Substitutions in a helical minibinder against an alphaproteobacterial exonuclease

The site on this exonuclease from Alphaproteobacteria poses a problem of mixed chemistry. A cluster of carboxylates lies near exposed aromatic rings and several basic side chains. A binder must cover the nonpolar surface while finding partners for the charged groups it takes away from water. Ours is a three-helix minibinder of 71 residues.

Target sequence: MKIVVLDFETADTGADSACALGVVQIENGQICEEKAYLIRPPRRIFHFTHIHGLTWQHVCDAPTFKELLPTITGHFTGADFMAAHNAAFDRKVLLTCMGKAGHTPPSLGTLCTVQLARQAWGIYPTTLPAVCSHFNIALQHHDALSDARACARIITKAIEEDFPIERAKLNPPSYRVQMAAR

Starting binder sequence: MSDEEEGIEALRFLMDQASKMMQRGASKDAVRRMLRVIRDLVREIGSEEARRIYNEFRSYYAEEFPEYFNQ

All structures and changes in binding described here come from computation, and none has been checked by experiment. Each mutant is built on the current lead, the best design so far, and compared with it.

The first mutant combines Gln23→Val in helix 1 with Ala30→Gln in helix 2, and is predicted to bind much more weakly. Valine keeps the backbone hydrogen bond to target Leu128 and the packing against Asn86 and Val114, adding His85. Gln30 shifts from target Ile51 to His50, and binder Arg33 loses its hydrogen bond to that histidine. With most contacts surviving, the size of the drop is hard to explain or assign to either substitution.

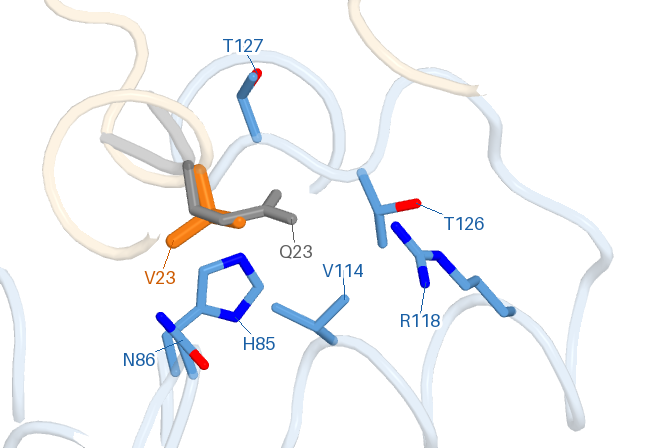
Gln23→Val near target His85, Asn86 and Val114, with the old side chain gray, the new one orange and target residues blue. In every panel, a dashed line is a polar contact in that particular model; a bond that most other predictions lack is treated as absent in the text.

Asp16→Ser together with Glu49→Leu scores below the starting design. Ser16, in helix 1, keeps the contacts with target Asn86 and Phe89 but gives up the salt bridge to Arg176. Position 49, in helix 3, only grazes the target in either form. Losing an ion pair with nothing in exchange may be the cost, though the two substitutions cannot be separated.

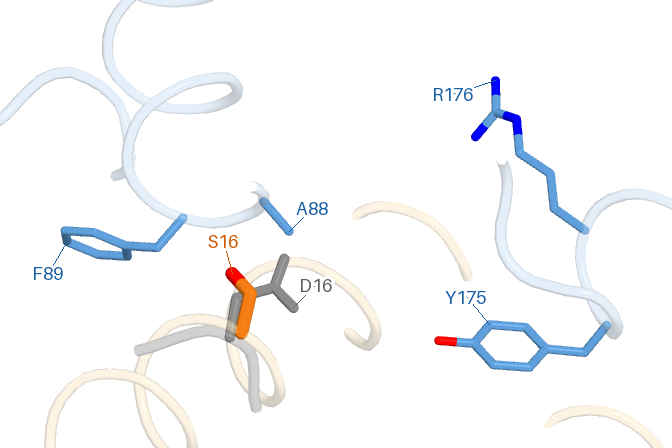
Asp16→Ser beside target Ala88, Phe89 and Arg176.

Gln23→Ser alone is predicted to weaken binding. The backbone hydrogen bond to target Leu128 survives, but the short side chain no longer reaches Val114, and binder Asp16 and Ala30 lose packing elsewhere. Glutamine may simply fit this spot better. Reaching Val114 is unlikely to be the whole story, since the valine mutant does so too.

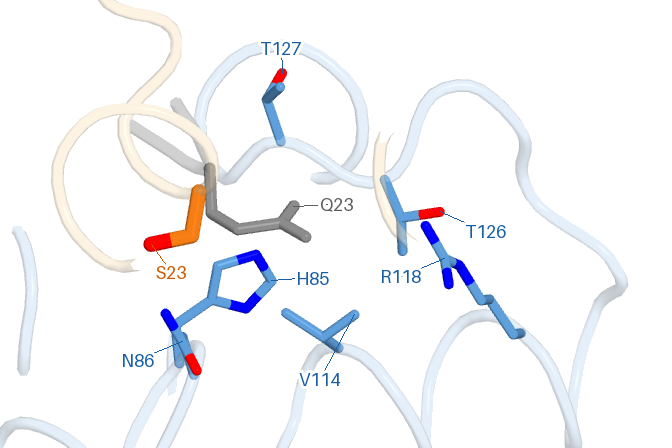
Gln23→Ser near target Asn86, Val114 and Thr127.

Asp16→Leu is predicted to be beneficial and becomes the current lead. Aspartate offers a salt bridge to target Arg176, a backbone hydrogen bond to Asn86 and packing on Phe89. Leucine gives up both polar contacts and settles against target Ala88, Phe89 and Lys92. Burying this nonpolar patch is probably worth more than the ion pair, a compensation that serine is too small to offer.

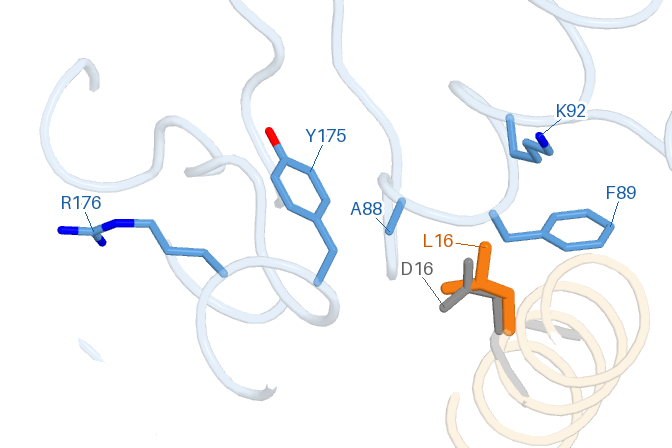
Asp16→Leu among target Ala88, Phe89, Lys92 and Arg176.

With Phe13→Gln, the design comes out behind in the prediction. The phenylalanine ring on helix 1 lies across target Thr13, Gly14, Ala15, Phe89, Lys92 and Val93, whereas glutamine touches only Ala15. A flexible, polar side chain appears to be a poor substitute for a broad ring on this largely nonpolar surface.

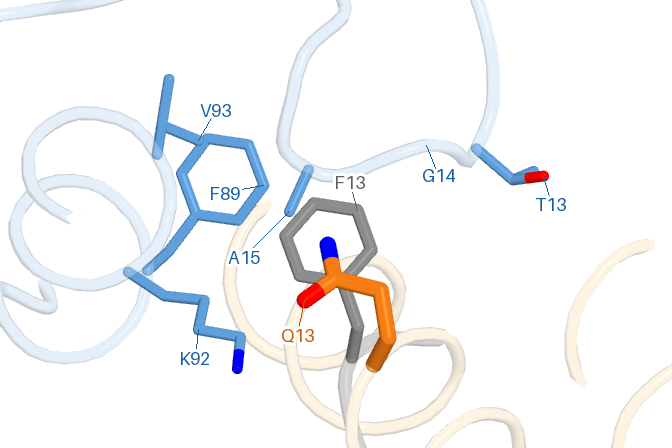
Phe13→Gln against target Thr13, Ala15, Phe89 and Val93.

Arg52→Asp, in helix 3, is predicted to be neutral. The arginine sits close to target Arg182, so replacing it removes a pairing of like charges, but aspartate finds no lasting partner. Water may already screen the repulsion, leaving little to gain. The lead keeps its arginine.

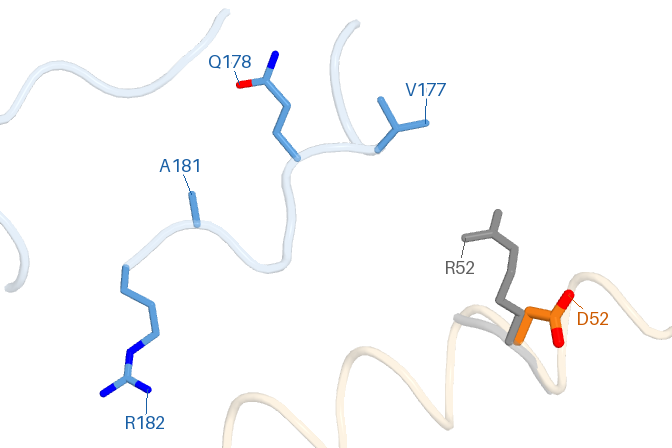
Arg52→Asp near target Gln178, Ala181 and Arg182.

The pair Gln17→Glu and Glu64→His is predicted to be strongly deleterious. In helix 1, Glu17 retains the hydrogen bond to target Thr10 and the packing on Phe48 and Phe89, but loses the bond to the Asp12 backbone, perhaps because a carboxylate cannot donate one. In helix 3, His64 forfeits glutamate's salt bridge to target Arg118 and its contacts with Pro125 and Thr126, and binder Phe65 leaves target Thr127. Either substitution could account for the drop.

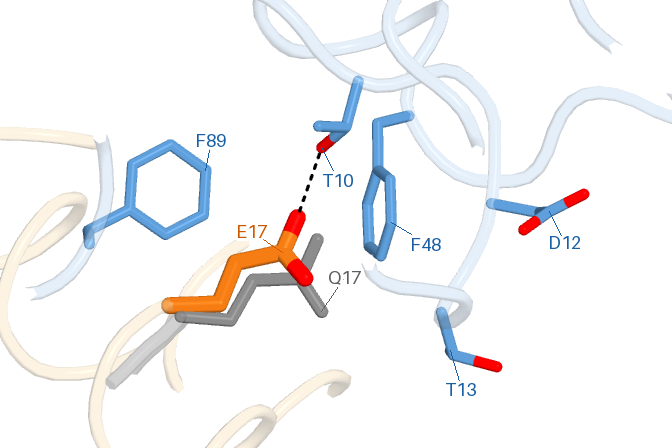
Gln17→Glu among target Thr10, Asp12, Phe48 and Phe89.

Arg24→Lys with Tyr68→Phe is predicted to bind more tightly, and both substitutions join Leu16 in the current lead. Like arginine, Lys24 on helix 1 forms salt bridges with target Asp7, Glu9 and Asp147. It loses a hydrogen bond to the Phe8 backbone, while gaining packing on Asp147 and a backbone hydrogen bond to His141. Loop position 68 has no persistent target contact in either form. Elsewhere, binder Tyr60 meets target Met179, binder Glu64 bonds to Tyr124, and binder Arg52 approaches the like-charged Arg176. The gain can be credited only to the pair.

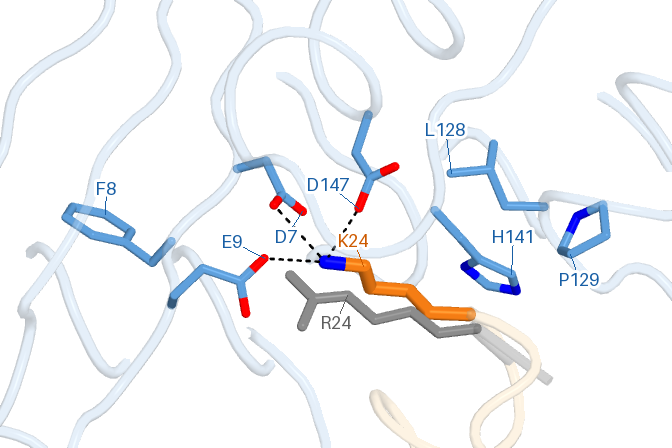
Arg24→Lys facing target Asp7, Glu9, His141 and Asp147.

Ala30→Asp leaves predicted binding about the same and is not kept. It exchanges packing on target Ile51 for a hydrogen bond to His50. A small nonpolar contact and a polar one seem to be of similar value at this spot on helix 2.

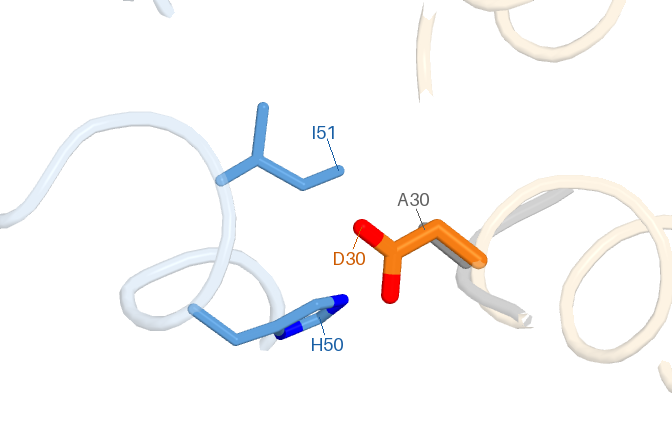
Ala30→Asp beside target His50 and Ile51.

Lys20→Arg scores below the current lead, despite conserving the charge. Lysine, on helix 1, bridges target Asp7 and Asp90 and donates a hydrogen bond to the His85 backbone. Arginine still packs on Phe89 and pairs with Asp7, but turns to Glu9 and the Phe8 backbone in place of Asp90 and His85. The compact ammonium group probably suits this pocket better than a wide, flat guanidinium.

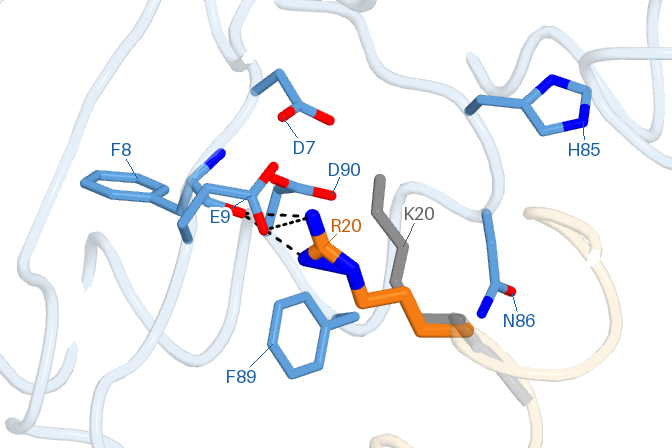
Lys20→Arg among target Asp7, Glu9, His85 and Asp90.

Met15→Gln combined with Lys24→Arg makes little predicted difference, so the lead stands. Gln15, in helix 1, loses methionine's packing on target Tyr175, while Arg24 preserves the salt bridges to target Asp7, Glu9 and Asp147. Unless the two effects cancel, position 24 accepts either basic residue, which cautions against crediting lysine alone for the earlier gain.

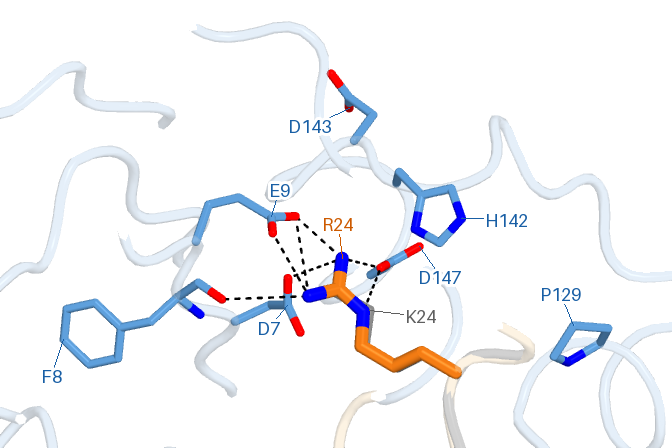
Lys24→Arg facing target Asp7, Glu9 and Asp147.

Leu16→Asp plus Lys20→Arg falls far behind in the prediction. Asp16 regains its salt bridge to target Arg176 but abandons the packing on Ala88, Phe89 and Lys92. Arg20 pairs with target Asp7 and Asp90 this time, yet again lacks the hydrogen bond to the His85 backbone. Each residue has already compared poorly with the one it replaces, so both likely contribute.

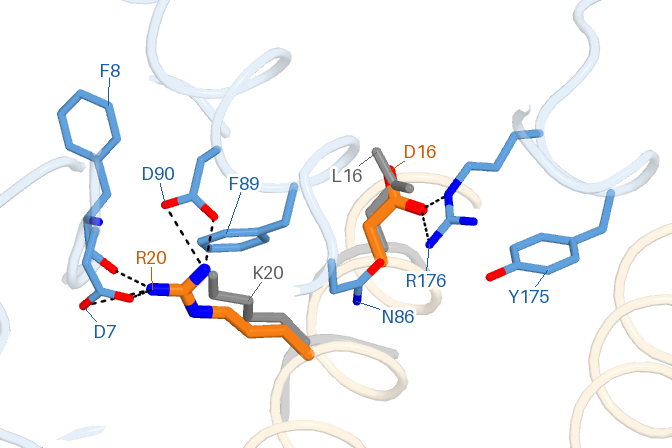
Leu16→Asp and Lys20→Arg near target Asp7, Phe89, Asp90 and Arg176.

Leu14→Phe with Ile53→Leu is predicted to be neutral, and neither is adopted. On helix 1, the larger ring touches only target Thr13, just as leucine does, so the added bulk finds no new partner. On helix 3, Leu53 loses isoleucine's contact with target Tyr175, apparently at little cost.

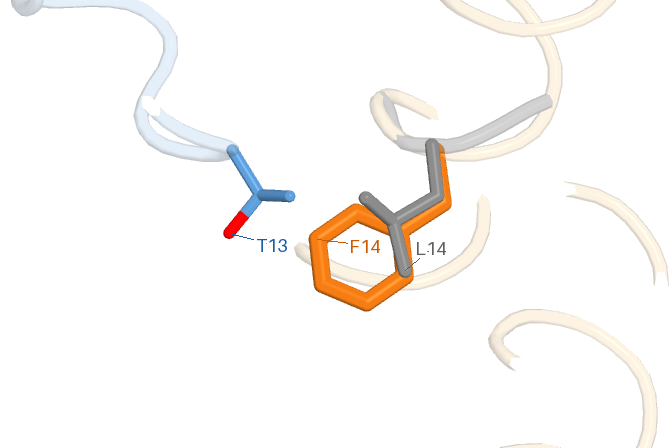
Leu14→Phe next to target Thr13.

The mutant carrying Glu9→Asp and Glu56→Ile scores level with the current lead, which is retained. The shorter Asp9, in helix 1, no longer forms a salt bridge with target Lys92. In helix 3, Glu56 merely brushes target Arg176, and isoleucine makes no sustained contact. The Lys92 ion pair therefore looks dispensable, as solvent-exposed salt bridges often are.

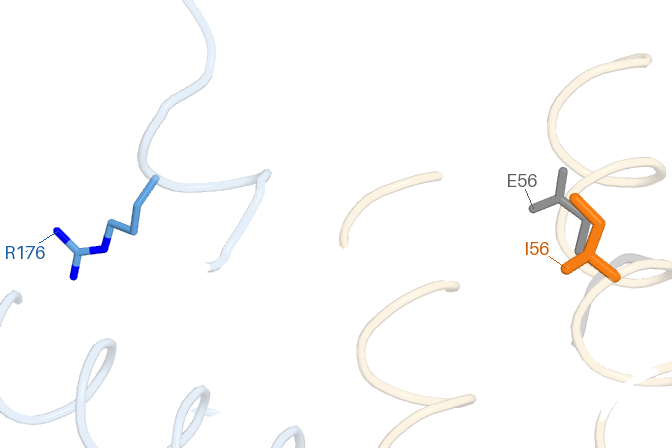
Glu56→Ile near target Arg176.

Arg12→Glu, a charge reversal on helix 1, neither strengthens nor weakens predicted binding appreciably. Packing on target Tyr175 gives way to a salt bridge with Arg182. The exchange seems roughly even, and arginine stays.

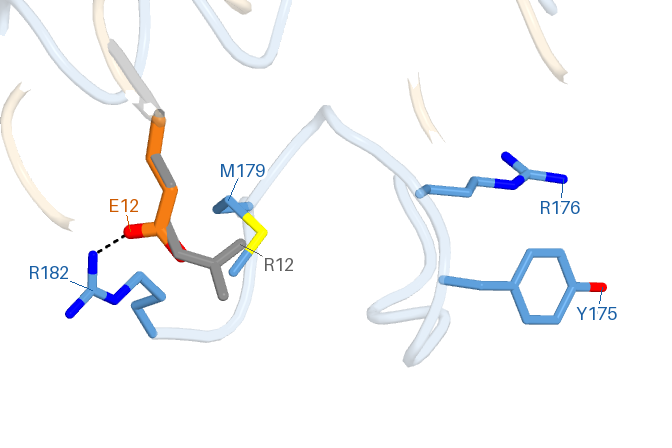
Arg12→Glu near target Tyr175, Arg176 and Arg182.

Met15→Thr paired with Phe65→Leu is also predicted to be neutral and is set aside. Thr15 loses contact with target Tyr175, as Gln15 does. In the loop after helix 3, phenylalanine's packing on target Thr127 gives way to glancing contacts with Tyr124, Pro125 and Thr127. New hydrogen bonds from binder Gln23 to target Thr126 and Thr127 may offset these losses.

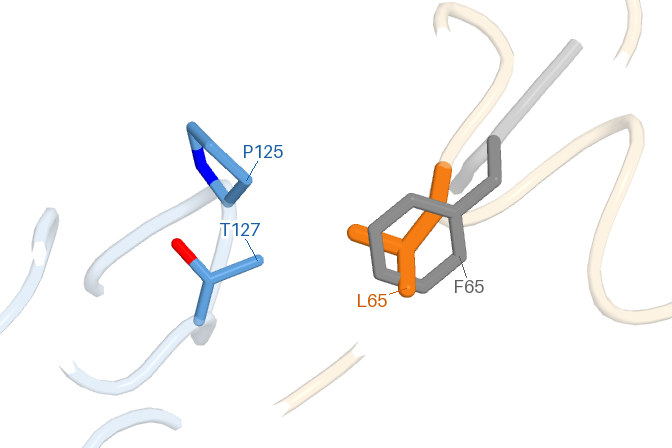
Phe65→Leu beside target Pro125 and Thr127.

The best design overall carries Asp16→Leu, Arg24→Lys and Tyr68→Phe. It is predicted to bind much more tightly than the starting design, and its interface is modelled with confidence.

Final binder sequence: MSDEEEGIEALRFLMLQASKMMQKGASKDAVRRMLRVIRDLVREIGSEEARRIYNEFRSYYAEEFPEFFNQ

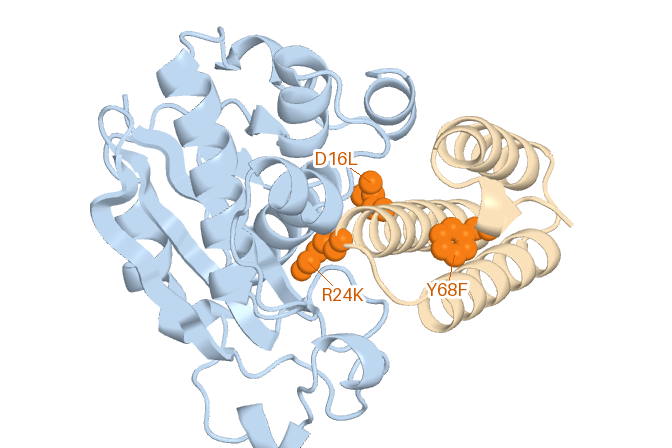
The final complex, with the target pale blue, the binder pale orange and the side chains that differ from the start as orange spheres.

For this target, the predictions favor an interface carried by helix 1, nonpolar over one patch and positively charged over the next. Binder Phe13 and Leu16 cover the surface around target Phe89 and Lys92, so a broad hydrophobic side chain is preferred at 13 and an aliphatic one at 16. Opposite the carboxylates, binder position 20 prefers lysine, while 24 appears to accept lysine or arginine. Glutamine is favored at 23, against target Asn86 and Val114. Binder Gln17 and Glu64, the latter paired with target Arg118, are also worth keeping, although they are tested only together.

The predictions argue against polar residues at binder positions 13 and 16, arginine at 20 and shorter side chains at 23. The substitutions tried at binder positions 9, 12, 14, 15, 52, 53, 56 and 65, along with aspartate at 30, change little, though many are tested only in pairs. Adding salt bridges to the target's arginines brings no predicted gain in these mutants, and is best avoided where it sacrifices the packing around target Phe89.